A glutamate in a loop just past the end of a helix was the most distinctive residue of this site on a PqqD family protein from Nocardiaceae. Beside it lay a nonpolar patch of proline, valine, leucine and isoleucine side chains. The binder was an antibody Fv. Every structure and binding effect described here was predicted by computation, not measured.

Target sequence: MEQGDILTELLEDARPQRSQTVESNDLTDGVVLYDSSSEVAHHLNPVATLVWELCDGRTVSDIVQAVSEVLEIPDHDAESVVSETYGQLSASRLLV

Starting design: VH: QITLKESGPTLVKPTQTLTLTCTVSGFPVALAILHWIRQPPGKALEWLGVIDYYDDKNYNAAFMSRLTITKDNSKNQVVLTMNNMDPVDTATYYCARFSQKLNAFKYWGQGTLVTVSS VL: DIQMTQSPSSLSASVGDRVTITCKASQDIDDDLAWYQQKPGKAPKLLIYDATNRHTGVPDRFSGSGYGTDFTFTISSLQPEDIATYFCQQTYSDEFTFGQGTKLEIK

Folding the sequences together gives this model.
């Protein structure tokens, strides 16, 4: 079982949402996020920025489908992208 | 709707450096896998190279010593640079977007003629 | 690299005819093969991907078959608007290669 399949099984009901304490500043190659609560800045590459923007309360399954369509990649590759990025965003406390 | 448009048409002299831009509309270039492909008059298409989401590049071995592909996200463009042009490099040059979902080139630019002559 | 050889180089047929074009790969490429249509002065247009799947909006008269090294593209009933050059492409390796094309004309 691939890591992306495990993510789908474990997180499919989750509805990640961007933290309200985070400000974003667009860059040409992604975004810089500043979290006023931790006073830490985070740079997201373009793919991570896509995932973060899709964290608007929709389900993880809907995020995976959107990533697959935007990047023109198969669902299982999109699951891997979302799994890795979600983990990084969650660990940085950028999501609620 | 994504569209791709190559700069040009272009006339270069032998030994000069070619620079072509592919302007992407309707989609951020940072989120696309873009390729350059050329077609000499009356001949088969030749794949030149690719740049992906992470700016990783792969080039056709026959051209890799002369070829550079870069992205300019601020202008939503991909740039082809090809050094030491020769008359045999005369061709129509295309930028194209590959779909890993379809495993094929889904979107193509209209192409631009590059002529290499004295 | 993987060489793609098309047959025939040119073909003349009447409206309503069944047209068959073949593409041979120099090595096994599974079903990693696409077919494109290119009209004069225009960019290629994707017709078939993964040897057999029609891209969205491609008419039912276009089809593809094959696996491994031998691939076939078929137009079941030729229409006037099908005048074009058709070519295959392997997507098995990172260095994509294309067939030399088949120029299709109406008698």
């Amino acid at each position: 079982m691939e890591q992306g399949d495990i993510l789908t099984e474990l997180l499919e009901d989750a509805r990640p949402q961007r933290s309200q304490t985070v400000e974003s500043n667009d860059l040409t190659d992604g975004v810089v996020l500043y979290d006023s609560s931790s006073e830490v800045a985070h740079h997201l590459n373009p793919v991570a920025t896509l995932v973060w923007e899709l964290c608007d309360g929709r389900t993880v399954s809907d995020i995976v489908q959107a990533v697959s369509e935007v990047l023109e990649i198969p669902d299982h590759d999109a699951e891997s992208v979302v799994s890795e990025t979600y983990g990084q965003l969650s660990a940085s406390r950028l999501l609620v | 709707q994504i569209t791709l448009k190559e700069s040009g048409p272009t006339l270069v002299k032998p030994t000069q450096t070619l620079t072509l831009t592919c302007t992407v509309s309707g989609f951020p270039v940072a989120l696309a896998i873009l390729h350059w492909i050329r077609q000499p008059p009356g001949k088969a298409l030749e794949w030149l190279g690719v740049i992906d989401y992470y700016d990783d590049k792969n080039y056709n071995a026959a051209f890799m010593s002369r070829l550079t592909i870069t992205k300019d996200n601020s202008k939503n463009q991909v740039v082809l640079t090809m050094n030491n042009m020769d008359p045999v490099d005369t061709a129509t040059y295309y930028c194209a977007r590959f779909s890993q979902k379809l495993n094929a080139f889904k979107y193509w630019g209209q192409g631009t003629l590059v002529t290499v002559s004295s | 690299d993987i060489q793609m050889t098309q047959s025939p180089s040119s073909l003349s047929a009447s409206v309503g005819d069944r047209v068959t074009i073949t593409c041979k790969a120099s090595q096994d490429i599974d079903d990693d093969l696409a077919w494109y249509q290119q009209k004069p002065g225009k960019a290629p247009k994707l017709l078939i991907y993964d040897a057999t799947n029609r891209h969205t909006g491609v008419p039912d008269r276009f089809s593809g078959s094959g696996y491994g090294t031998d691939f076939t593209f078929t137009i079941s009933s030729l229409q006037p608007e099908d005048i074009a050059t058709y070519f295959c492409q392997q997507t098995y390796s990172d260095e994509f290669t294309f067939g030399q094309g088949t120029k299709l004309e109406i008698k």

Numbering runs sequentially along each chain. The glutamate, target E72, was held by the heavy-chain CDR-H3 loop, while CDR-H1 and CDR-H2 covered target P46, V47, V70 and L71. No light-chain residue made a steady contact.

The first step was heavy-chain A30M, in CDR-H1, where the alanine rested against target P46. Predicted affinity was essentially unchanged, so the starting sequence remained the working design. Methionine kept P46 and reached target D29, but heavy-chain L31 lost touch with target V47, perhaps cancelling any benefit.

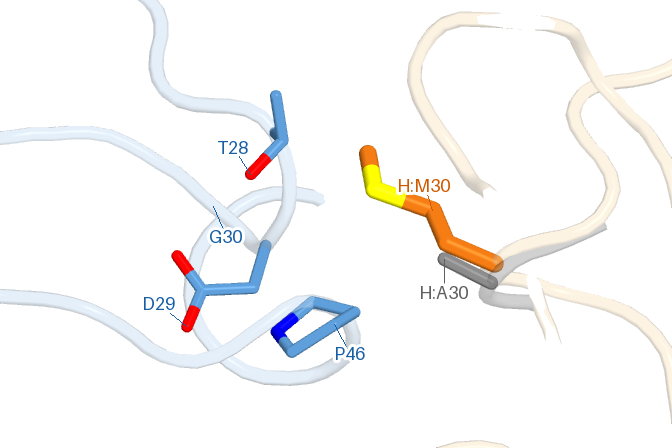
Heavy-chain A30M is shown near target T28, D29 and P46, with the old side chain gray, the new one orange and target residues blue. Throughout, dashed lines are the polar contacts of just the one model drawn; the text follows the consensus of the predictions, so the two can differ.

Next, heavy-chain Y54S and S99R replaced a CDR-H2 tyrosine lying against target V47 and a CDR-H3 serine hydrogen-bonded to target E72. The result was a large predicted loss, and the pair was dropped. No reliable complex emerged. Arginine can pair with glutamate, but it may have been too long here, or the missing ring may have mattered.

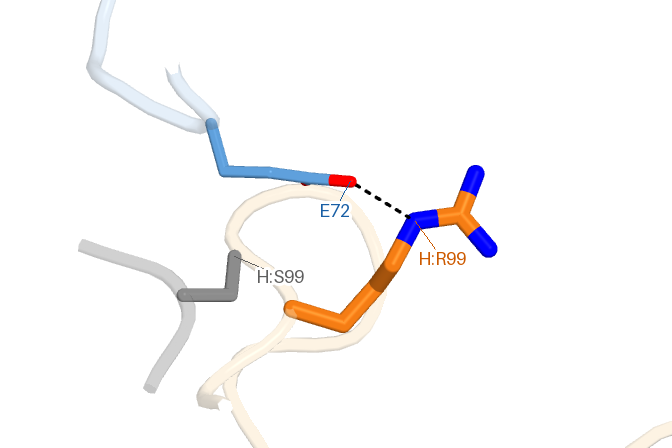
Heavy-chain S99R is shown with target E72.

Heavy-chain Y53I and S99K changed the same serine and the neighbouring tyrosine, which also touched target V47. These mutations were expected to reduce affinity sharply and were discarded. With the binding geometry uncertain, neither could be singled out, although both variants with a long cation at position 99 had fared poorly.

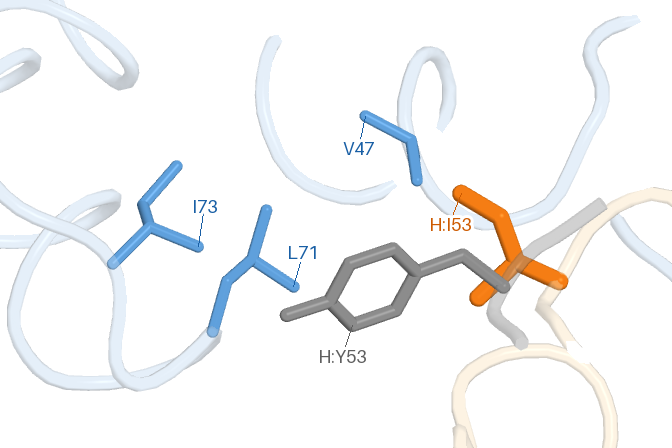
Heavy-chain Y53I is overlaid on the earlier pose beside target V47, L71 and I73.

Heavy-chain Y54L and K101M altered a contact with target V47 and a CDR-H3 lysine that touched target I73 and hydrogen-bonded to S68 and the E72 backbone. A large predicted loss ruled them out. The antibody could not be placed with confidence. Methionine lacks lysine's charged, hydrogen-bonding tip, which may have mattered, but so may the aromatic ring.

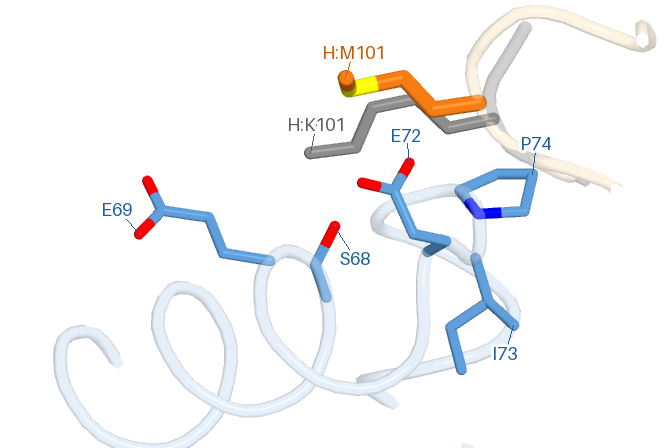
Heavy-chain K101M is overlaid on the earlier pose near target S68, E72 and I73.

In CDR-H3, heavy-chain K106H replaced a lysine that formed a salt bridge with target E72. The prediction hardly moved, and lysine stayed. Histidine hydrogen-bonded to E72 while heavy-chain R97 took up a salt bridge to it, which probably kept the carboxylate satisfied.

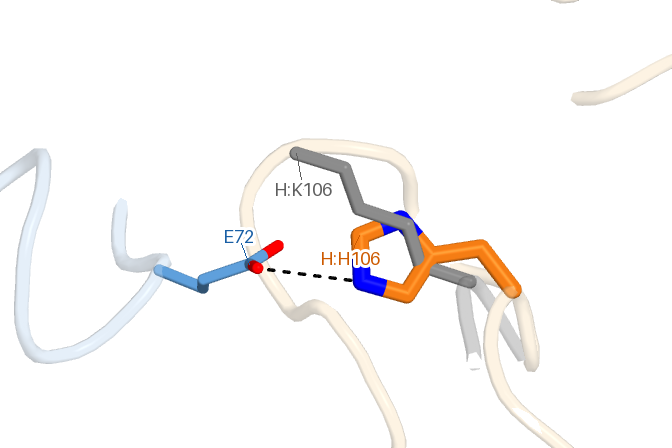
Heavy-chain K106H appears with target E72.

Heavy-chain Y107P changed an adjacent tyrosine that only grazed target E72. It brought a large predicted loss and was rejected. No dependable pose was found, and so slight a contact hardly explained the result. Proline restricts the backbone and lacks an amide hydrogen, so it may have distorted the base of CDR-H3.

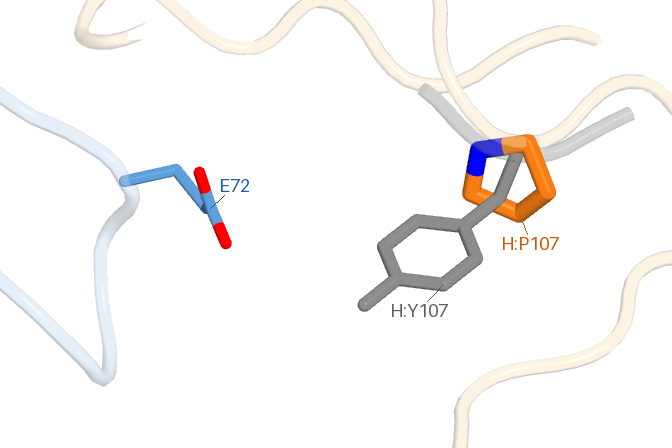
Heavy-chain Y107P is drawn with target E72.

The following step combined heavy-chain F27I and Q100G. The CDR-H1 phenylalanine lay against target V70, while the CDR-H3 glutamine touched target I73 and shared a backbone hydrogen bond with E72. The pair was expected to enhance affinity and entered the working design. Isoleucine still met V70, and glycine kept the backbone bond while giving up I73. Heavy-chain Y107 settled against E72, and heavy-chain K101 lost its backbone bond to that residue. Glycine's flexibility may have eased the loop's fit, though this step alone could not separate the mutations.

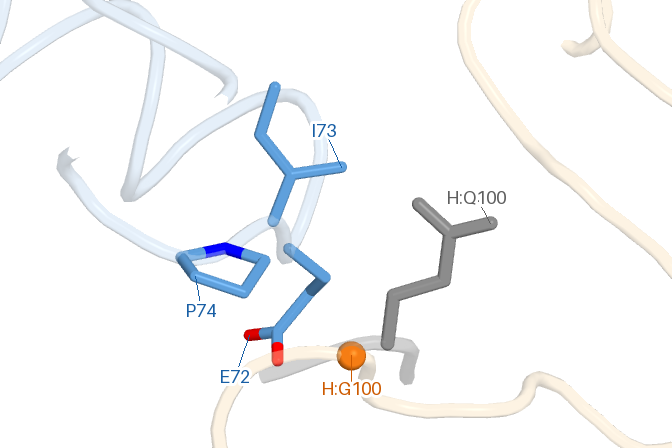
Heavy-chain Q100G is shown beside target E72, I73 and P74.

Heavy-chain Y53F removed the hydroxyl from a ring that contacted target V47. This gave a predicted gain and was carried forward. Phenylalanine touched target L71 and I73 as well as V47. Burying a hydroxyl without a partner is costly, so the plain ring probably sat more comfortably in this nonpolar patch.

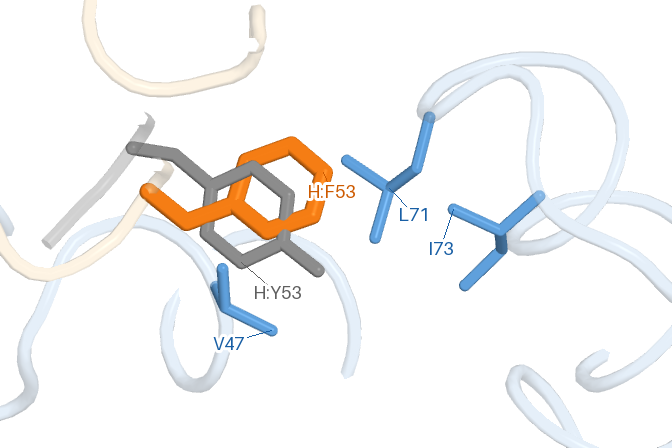
Heavy-chain Y53F appears with target V47, L71 and I73.

Heavy-chain I27F then restored the original residue against target V70. The effect on predicted affinity was neutral, and isoleucine was retained. Phenylalanine also met V70, with some reshuffling of CDR-H3 contacts around target E72. Since either side chain served, the earlier gain more likely came from Q100G.

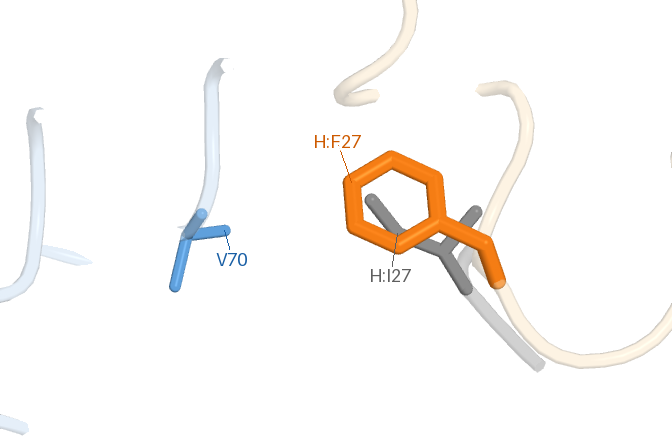
Heavy-chain I27F is drawn beside target V70.

With heavy-chain K106G, the side chain salt-bridged to target E72 was removed altogether. A predicted loss followed, so the working design kept its lysine. Glycine made no lasting contact. Heavy-chain R97 again formed a salt bridge with E72, as it had in the histidine variant, which suggested that this compensation sufficed only while position 106 also offered a polar partner. A looser backbone may have contributed too.

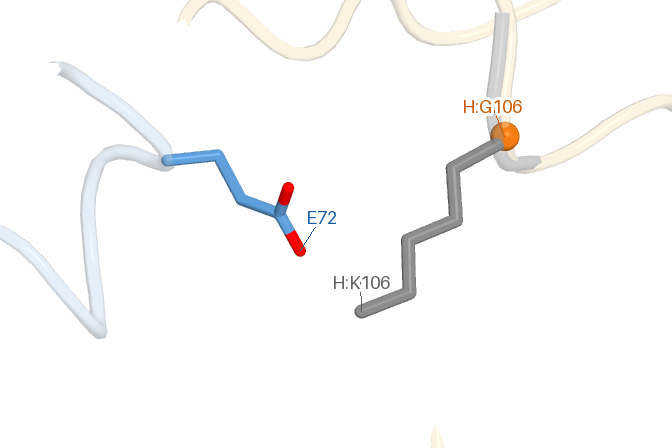
Heavy-chain K106G is shown with target E72.

Heavy-chain R97F and K101L came together. The arginine hydrogen-bonded to the backbone of target V70 and leaned on E72, while the lysine bonded to target S68 and touched E72 and I73. The pair was expected to reduce affinity greatly and was set aside. No trustworthy pose remained. Neither new side chain could donate a hydrogen bond, a plausible cause, although their separate effects were unknown.

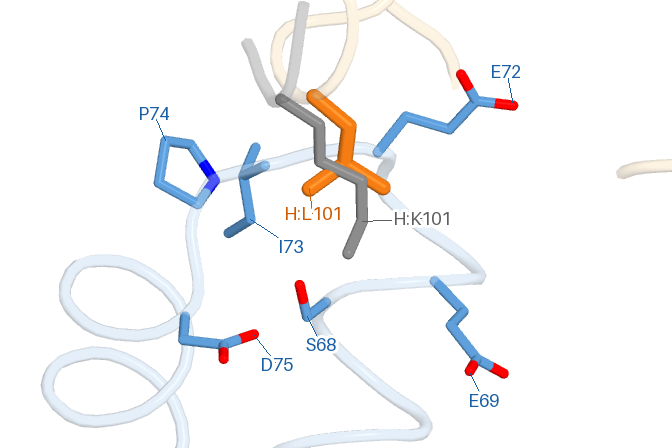
Heavy-chain K101L appears near target S68, E72 and I73.

Heavy-chain D56E lengthened an acidic CDR-H2 residue that had no persistent contact with the target. Predicted affinity stayed level, and aspartate was kept. Glutamate likewise found no partner, as seemed reasonable for a conservative change outside the interface.

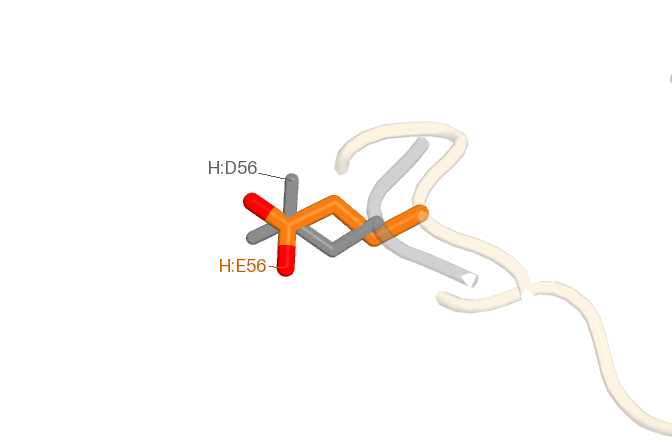
Heavy-chain D56E is shown with no target residue close enough to draw.

Heavy-chain F53G and S99T changed the ring spanning target V47, L71 and I73, and the serine bonded to target E72. The predicted loss was large, and neither mutation was adopted. The complex could not be modelled confidently. Glycine probably left the nonpolar patch uncovered, though threonine's extra methyl group could also have crowded E72.

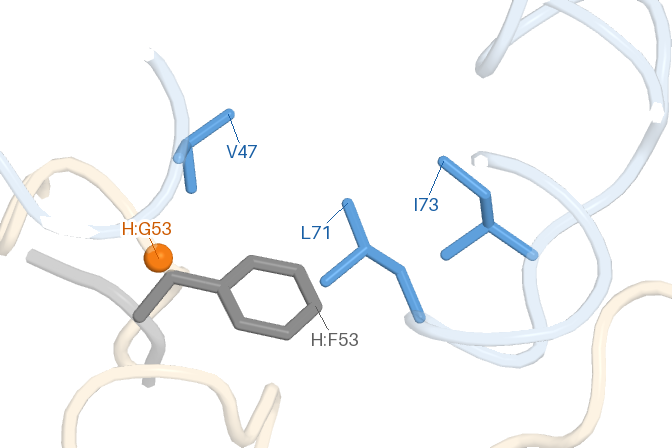
Heavy-chain F53G is drawn with target V47, L71 and I73.

Heavy-chain L31W and F53A enlarged a CDR-H1 leucine that touched target P46, V47 and L71, and shrank the phenylalanine sharing that patch. This too was a large predicted loss, leaving the working design unchanged. Without a credible pose the cause stayed open: tryptophan may have clashed, alanine may have left a cavity, or both.

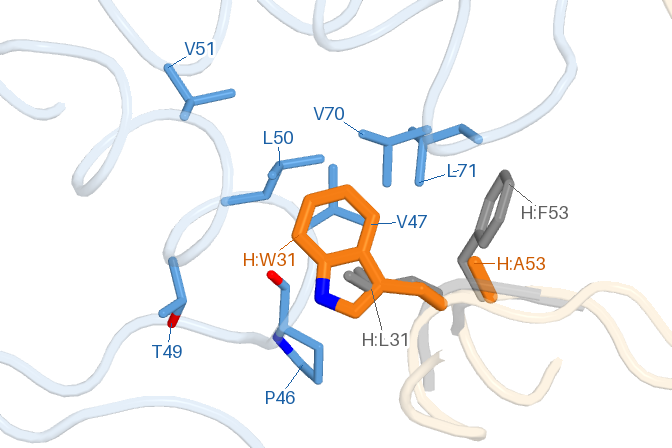
Heavy-chain L31W and F53A are overlaid on the earlier pose near target P46, V47 and L71.

Heavy-chain K101F, made alone, replaced the lysine that bonded to target S68 and lay along E72 and I73. It was expected to reduce affinity severely and was not kept. No convincing pose was obtained, but here the loss belonged to a single mutation. The methionine and leucine variants were consistent with it, suggesting that this position needed a polar or positive tip near an acidic stretch of the target.

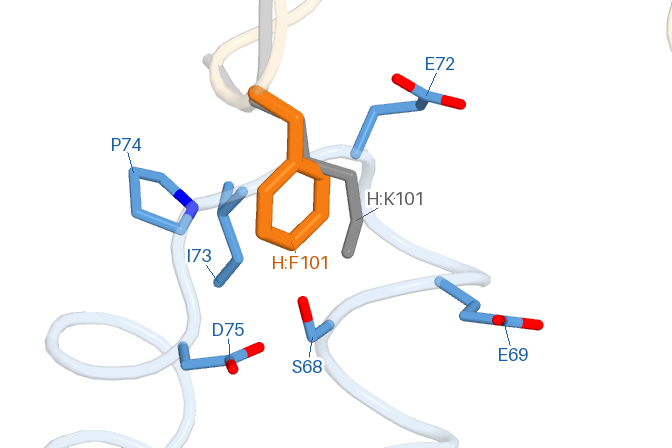
Heavy-chain K101F is overlaid on the earlier pose beside target S68, E69, E72 and I73.

The best design overall carried heavy-chain F27I, Y53F and Q100G. It represented a large predicted gain over the start, with moderate confidence in the modelled interface.

Final design: VH: QITLKESGPTLVKPTQTLTLTCTVSGIPVALAILHWIRQPPGKALEWLGVIDFYDDKNYNAAFMSRLTITKDNSKNQVVLTMNNMDPVDTATYYCARFSGKLNAFKYWGQGTLVTVSS VL: DIQMTQSPSSLSASVGDRVTITCKASQDIDDDLAWYQQKPGKAPKLLIYDATNRHTGVPDRFSGSGYGTDFTFTISSLQPEDIATYFCQQTYSDEFTFGQGTKLEIK

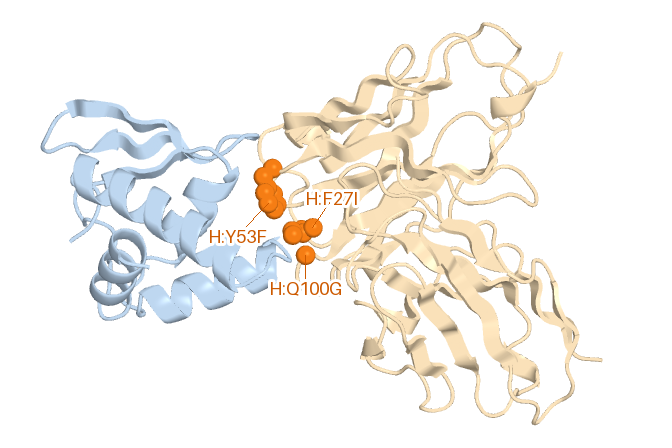
The final complex is shown with the target pale blue, the binder pale orange and the mutated side chains as orange spheres.

Around target E72, the predictions favored a polar CDR-H3. Heavy-chain S99 and Y107 supplied hydroxyls to the glutamate, G100 bonded to its backbone, and position 106 needed a polar partner for it, either lysine or histidine. Heavy-chain R97 and K101 secured the adjoining helix at target V70 and S68.

On the nonpolar patch, they favored phenylalanine at heavy-chain position 53, alongside L31 and Y54, whose separate contributions were never isolated. Position 27 accepted isoleucine or phenylalanine, and position 30 alanine or methionine. The heavy-chain changes to avoid were a hydrophobic residue at 101, glycine at 106 and proline at 107. On the weaker evidence of paired mutations, the predictions also disfavored enlarging S99 or L31, making position 97 nonpolar, and removing the aromatic ring at 53 or 54.